# Reading the interface between a minibinder and a Bacillus protein

A tryptophan stands out among the β-strands of this binding site, with histidines and glutamates for company. It belongs to our target, a group-specific protein from an unclassified Bacillus, or possibly one domain of it. The structures and outcomes below are all model predictions, untested by experiment.

Target sequence: MRTNLYFTIPTITDEYSTSTMPYTLKYDYWQPLVNYFIPKADTIEIHCWTEEEQILTELNNFFHGDGKIEENLAIFKGNLNLILEELVANHFSGTDSTFKWFTLNLLQSEILVFHSGHWATEFFVPEANDKEWEQLVRIMPKGKDWLRY

Starting minibinder, 93 residues: SSFFFFYRFYFKKRKFYLSIFKNGGEIFFLVRFYNTDDNKWYRYFRNFPYRRSREDVEKLVREARALIKRAEDEDLDFDSVIEKIEEVIEEFD

This is the structural model for those sequences.
Amino acid sequence: MRTNLYFTIPTITDEYSTSTMPYTLKYDYWQPLVNYFIPKADTIEIHCWTEEEQILTELNNFFHGDGKIEENLAIFKGNLNLILEELVANHFSGTDSTFKWFTLNLLQSEILVFHSGHWATEFFVPEANDKEWEQLVRIMPKGKDWLRY
Amino acid sequence: SSFFFFYRFYFKKRKFYLSIFKNGGEIFFLVRFYNTDDNKWYRYFRNFPYRRSREDVEKLVREARALIKRAEDEDLDFDSVIEKIEEVIEEFD
Repeated sequence: MRTNLYFTIPTITDEYSTSTMPYTLKYDYWQPLVNYFIPKADTIEIHCWTEEEQILTELNNFFHGDGKIEENLAIFKGNLNLILEELVANHFSGTDSTFKWFTLNLLQSEILVFHSGHWATEFFVPEANDKEWEQLVRIMPKGKDWLRY
Repeated sequence: SSFFFFYRFYFKKRKFYLSIFKNGGEIFFLVRFYNTDDNKWYRYFRNFPYRRSREDVEKLVREARALIKRAEDEDLDFDSVIEKIEEVIEEFD
């Protein structure tokens, strides 16, 4: 049976932070998580807010300036290649150790296979089977909330 | 195909994120907000069967954004904002 998975990481808020962070202040789950779905995808989509100037500049470089802006959200979409795979799997931390991207989507033939939101603290995996769910449970830290529907 | 609409708004100096996205036969609606009384992030999540055109979903997004803006101007409490968003979603159904 295939079910949709929605899950989150326990988070904290710094009084002065504009973004969401895991309560552990670590993203050890990210690399195994994103590497699990990269082979299942042909397209990547990354969002950042336009006030995140360093992230915006970096994404402009990697996507050759093809970003689109909708309501202060910059949207970059392109075919996966080894360069983008390296970027997203290994270079996700900013200079202050925060996660770089508000949204990261992996798609196969224009169908979503993996969604990461709110700087990698909120996730959606459509039509997951039991094997995929079991793998995600092993990857993700304890204390997360799961919805299967 | 999949598509995503995101909107960030401020209500009583709190930050809220509205996400509406479609994948397969479903539309997903998510509001995420920070509660300063207990210093935690909370979420409100609903999903619906997708029977509408992309134009209908774009109209829903515009109506929800307009409603949120009006709620900011009227200084409504959080529960009232959630109820008004649910009314917009119910019109979509």

Each trial alters the template, the best design so far, and only an improvement replaces it. Substituted residues belong to the binder; the partners they touch belong to the target.

## The binder's sheet

Problem: Trial 1 makes E26D+F28A+N47S. E26 hydrogen-bonds to the target's N4, F28 lies against F124 and Y149, and N47 also meets Y149. What do shorter side chains do?

Solution: They are predicted to weaken binding, and the model cannot place the binder reliably. Lost aromatic contact may contribute, but no substitution is isolated.

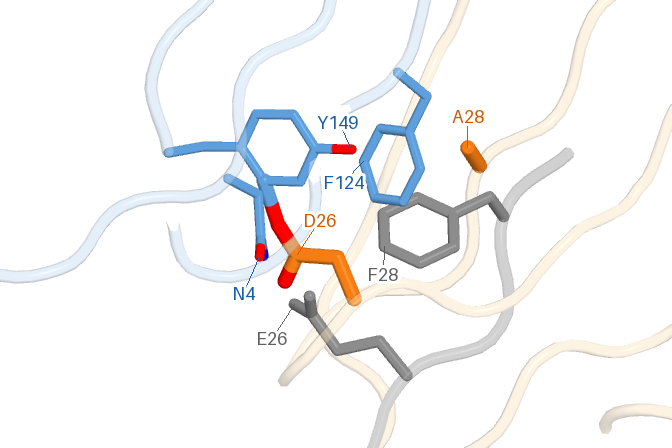
F28A and E26D near target N4, F124 and Y149, with old side chains gray, new ones orange and target residues blue. The close-ups each come from a single predicted structure, whose polar contacts are dashed; the discussion ignores those that don't recur across predictions.

Problem: Trial 2 makes F6E+E26V+W41N. F6 sits among the target's H47, L73, F102, T103 and H115, E26 bonds to N4, and W41 to T13. How does this exchange fare?

Solution: Predicted affinity increases, and all three enter the template. E6 hydrogen-bonds to H47 and T103 while still touching L73 and F102, N41 bonds to T11 and T13, and V26 has no lasting partner. Glutamate plausibly suits a partly polar pocket, though credit cannot be divided.

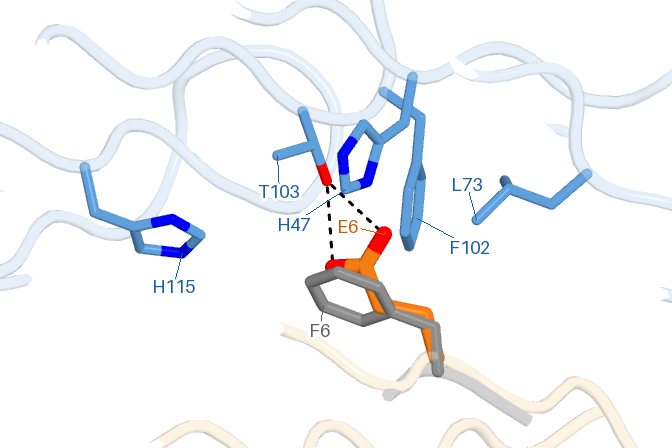
F6E among target H47, L73, F102, T103 and H115.

Problem: Trial 3 makes R32A+Y34K+N41W. R32 touches the target's H118, hydrogen-bonds to T121 and forms a salt bridge with E122. Y34 bonds to T20 and H118, and N41 to T11 and T13. What follows?

Solution: The modelled interaction gets weaker. W41 bonds to T13 and T20, but K34 keeps only a T13 contact and A32 just grazes H118, probably dismantling a polar network.

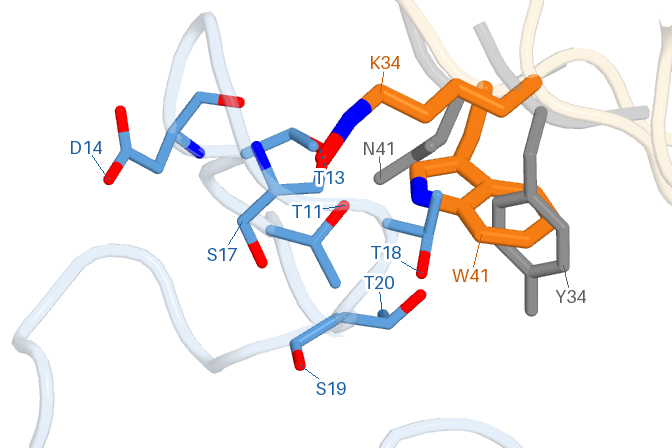
N41W and Y34K beside target T11, T13 and T20.

## The first strand and its neighbors

Problem: Trial 4 makes F4I+N23S+R43K. F4 rests against the target's H47 and H115, and N23 hydrogen-bonds to the L112 backbone. R43 contacts T8, the I9 backbone and E122. Are these similar side chains interchangeable?

Solution: Together they are predicted to impair binding. I4 shifts to N105 and L112, S23 to P126, and K43 only skims T8 and I9. The lost hydrogen bonds and salt bridge are likely costs.

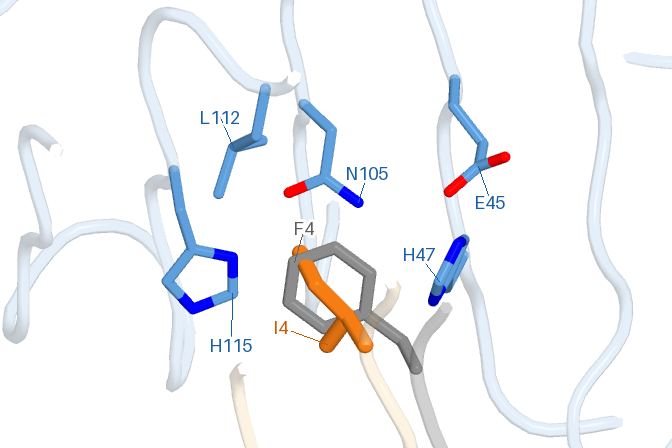
F4I near target H47, N105, L112 and H115.

Problem: Trial 5 makes S2F in a binder loop, where serine hardly reaches the target's E110 and I111. What does a ring do here?

Solution: The design is predicted to bind more tightly and becomes the template. F2 settles against L107 and L112, presumably shielding their hydrophobic surface from water.

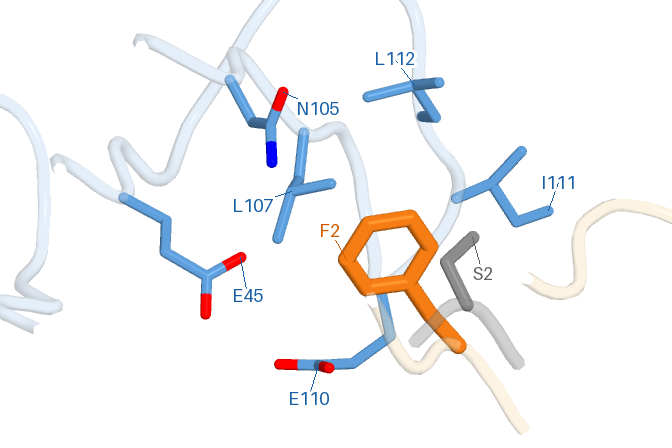
S2F beside target L107, E110, I111 and L112.

Problem: Trial 6 makes Y7E. Y7 only brushes the target's W49. Does this position matter?

Solution: Predicted affinity decreases. E7 lies close to the target's E71, suggesting repulsion between like charges.

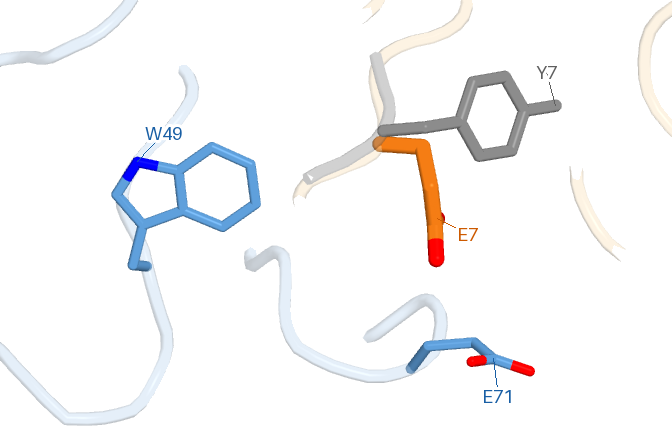
Y7E near target W49 and E71.

Problem: Trial 7 makes F4N. F4 now contacts the target's H47, N105 and H115. How does an amide compare?

Solution: Predicted binding is about unchanged, so F4 stays. The asparagine touches H47 and hydrogen-bonds to N105, perhaps compensating for the missing ring.

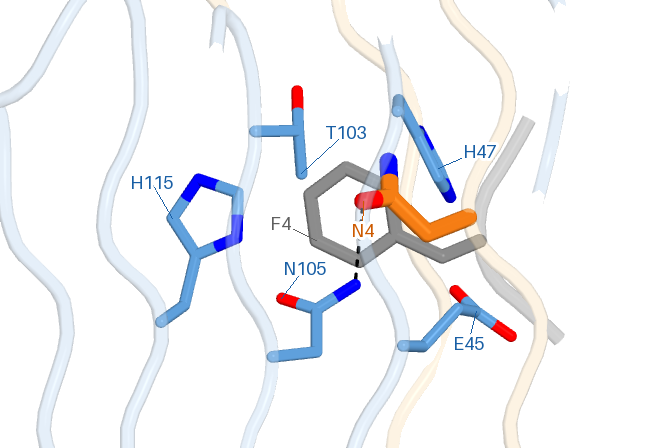
F4N among target H47, N105 and H115.

## The middle strands

Problem: Trial 8 makes N23I+F28V+Y44K. N23 touches the target's L112 and bonds to its backbone, F28 meets F124 and Y149, and Y44 has no regular partner. What happens?

Solution: The trio is predicted to weaken binding. I23 touches L112, F124 and P126 but cannot make the hydrogen bond, V28 scarcely reaches Y149, and K44 finds no partner. Either loss could be responsible.

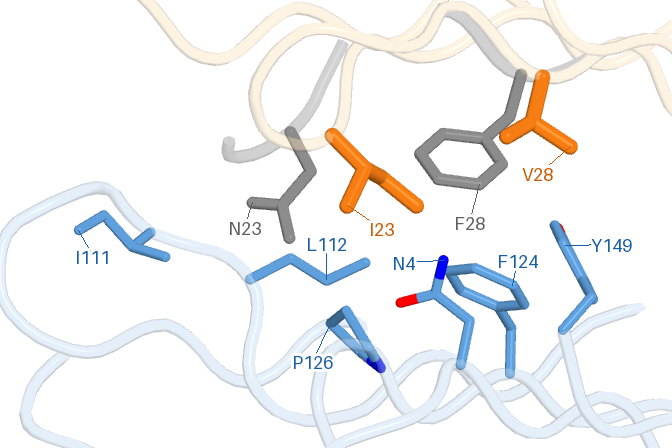
N23I and F28V near target L112, F124, P126 and Y149.

Problem: Trial 9 makes R32S, replacing the arginine that spans the target's H118, T121 and E122. How does a small polar residue fare?

Solution: This variant is predicted to bind more weakly. S32 hydrogen-bonds to H118 but loses T121 and E122, suggesting that arginine's reach and charge matter.

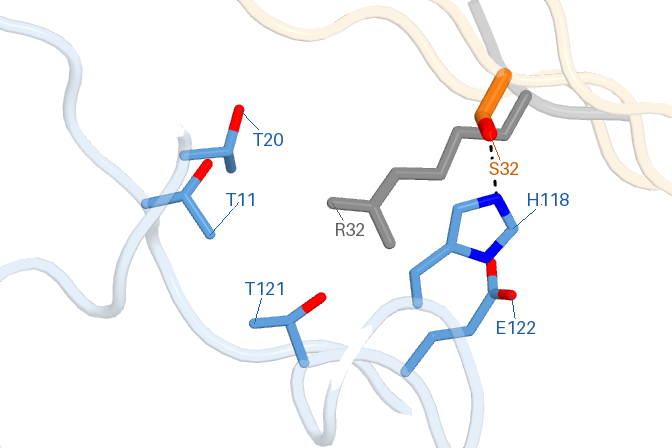
R32S beside target H118, T121 and E122.

Problem: Trial 10 makes N23D. N23 leans on the target's L112 and bonds to its backbone. What does a charge of similar size do?

Solution: The modelled interaction weakens. D23 keeps the hydrogen bond but loses the snug contact, perhaps because a carboxylate is poorly suited to a leucine's surroundings.

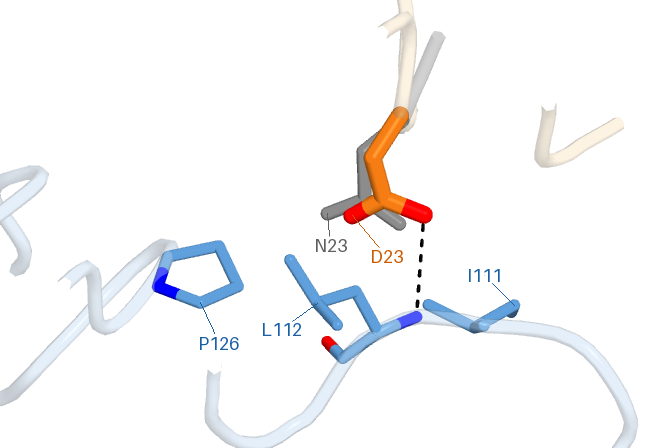
N23D near target I111, L112 and P126.

Problem: Trial 11 makes R32A+T36E+R65K. R32 engages the target's H118, T121 and E122, T36 grazes E15, and the helix residue R65 pairs with E71. What results?

Solution: Predicted affinity falls. K65 preserves the salt bridge, E36 has no stable partner, and A32 retains only a trace of contact with H118. Given trial 9, losing R32 is the likeliest cause.

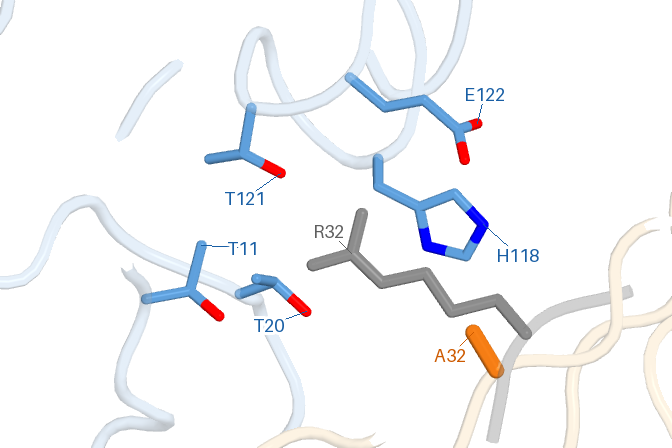
R32A beside target H118, T121 and E122.

## The loop facing the target's threonines

Problem: Trial 12 makes N39Q. N39 has no persistent target contact. What can an extra methylene do?

Solution: It is predicted to strengthen binding greatly, and Q39 joins the template. It only brushes T13 and E15, while the binder's Y34 gains contact with T20 and a hydrogen bond to H118. The effect may be indirect; these contacts do not explain its size.

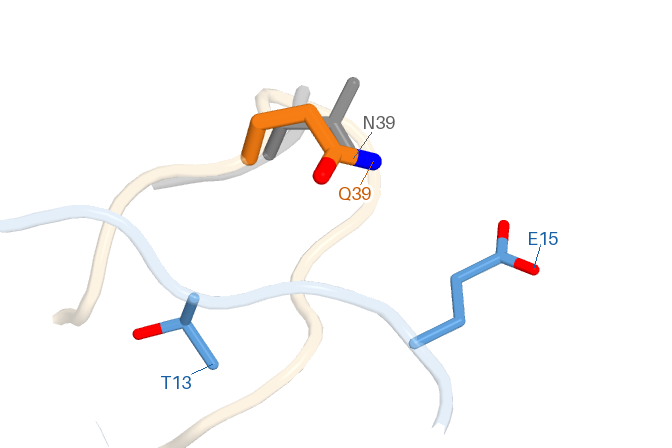
N39Q near target T13 and E15.

Problem: Trial 13 makes N41W, restoring the starting residue. N41 now lightly touches the target's T11, T13 and T20. How does tryptophan compare?

Solution: Predicted affinity decreases sharply. W41 bonds to T13 and presses against T20 and H118, while the binder's R32 loses its H118 contact. The bulky ring may crowd its neighbor.

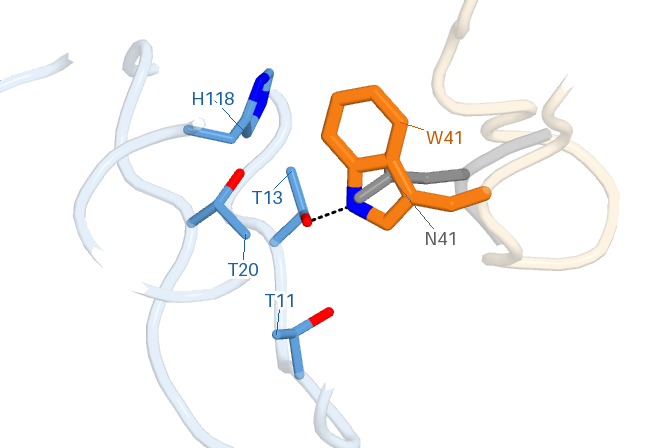
N41W among target T11, T13, T20 and H118.

## Across the sheet face

Problem: Trial 14 makes F21Y. F21 nestles against the target's L112 and F124. What difference does a hydroxyl make?

Solution: It is predicted to impair binding severely. Y21 keeps F124 but loses L112, probably because a polar tip fits this hydrophobic spot badly.

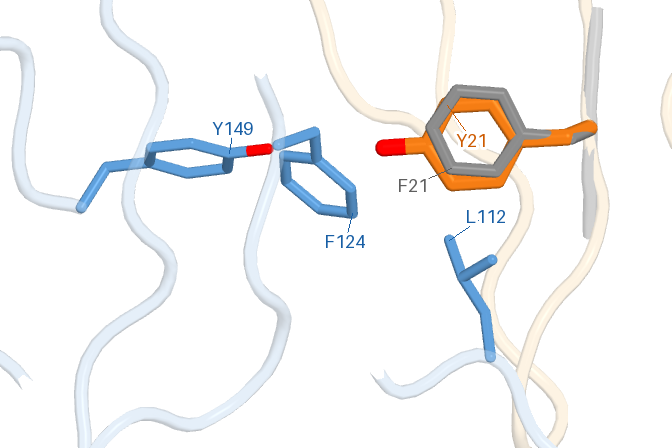
F21Y beside target L112, F124 and Y149.

Problem: Trial 15 makes N23V+R32A+N35E. N23 bonds to the target's L112 backbone, R32 engages H118, T121 and E122, and N35 skims T13. What is the combined effect?

Solution: The modelled interaction gets much weaker, and the binder shifts position. V23 touches P126 instead, while A32 and E35 hold no partner. Losing separate polar anchors plausibly lets the sheet slide.

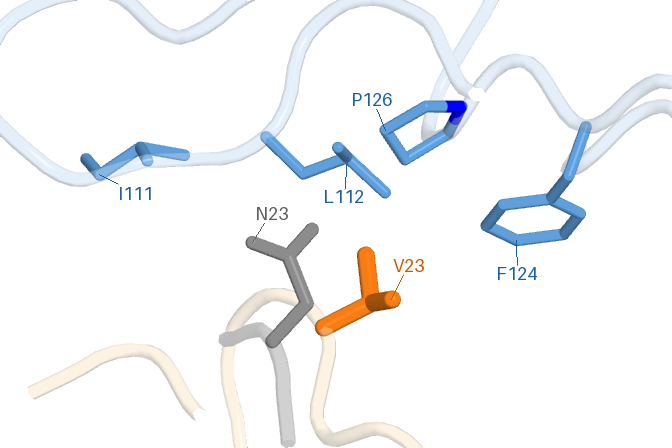
N23V near target L112, F124 and P126.

Problem: Trial 16 makes Y17A+N35D+F45N. Y17 lies against the target's W49, F102 and H118, N35 skims T13, and F45 contacts Y6, F124, L147 and Y149. How does the design respond?

Solution: It is predicted to bind far more weakly, with no dependable modelled placement. Removing rings from both aromatic clusters is the probable reason, though neither is tested alone.

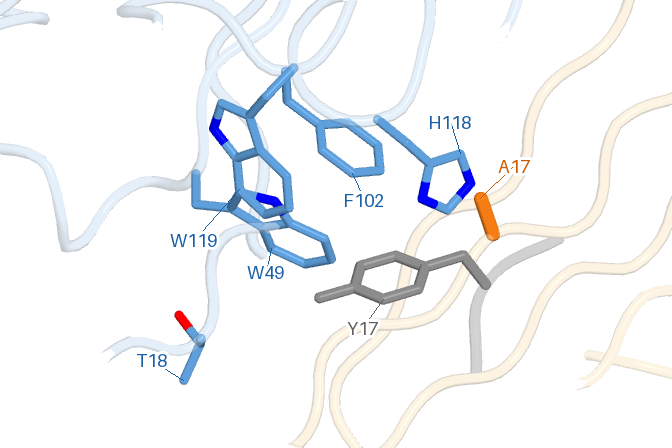
Y17A beside target W49, F102 and H118.

Problem: Trial 17 makes F4M+Y7R+R32A. F4 meets the target's H47, N105 and H115, Y7 grazes W49 and E71, and R32 engages H118, T121 and E122. Where does the balance fall?

Solution: The combination is predicted to weaken binding. M4 touches H47, T103 and H115, and R7 forms a salt bridge with E70, but A32 keeps only H118. Losing R32 may outweigh the new ion pair.

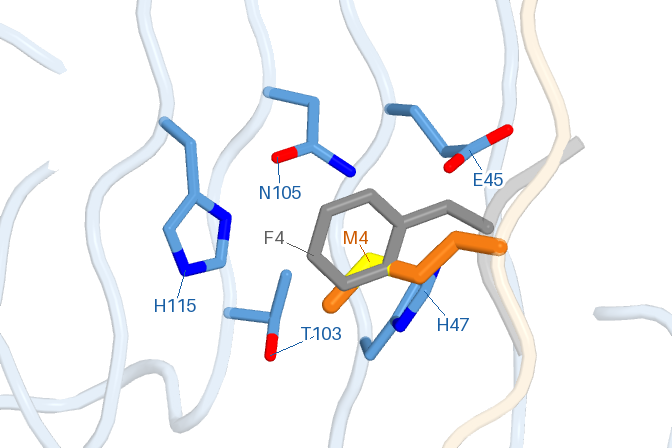
F4M among target H47, T103, N105 and H115.

## What the target wants

The best design comes from trial 12 and carries S2F+F6E+E26V+N39Q+W41N. It is predicted to bind far more tightly than the start, with a confidently modelled interface.

Final sequence: SFFFFEYRFYFKKRKFYLSIFKNGGVIFFLVRFYNTDDQKNYRYFRNFPYRRSREDVEKLVREARALIKRAEDEDLDFDSVIEKIEEVIEEFD

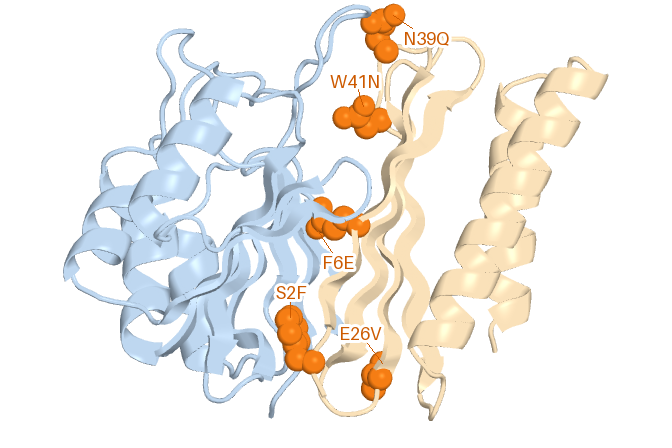
The final complex, with the target pale blue, the binder pale orange and side chains that differ from the start as orange spheres.

The predictions favor phenylalanine at binder positions 2 and 21, covering the target's L107, L112 and F124. Grouped trials also support rings at 17, beside W49, and at 28 and 45, by F124 and Y149. Position 4 accepts phenylalanine or asparagine.

Among the binder's polar residues, they favor R32 reaching the target's T121 and E122, neutral N23 at the L112 backbone, and Q39 with a compact N41 near T13. The binder's E6 bonds to T103 and Y34 to H118, while R8 and R65 pair with E51 and E71, though none is tested alone.

The predictions argue against acids at binder positions 7 and 23, tyrosine at 21, tryptophan at 41, and shortening R32.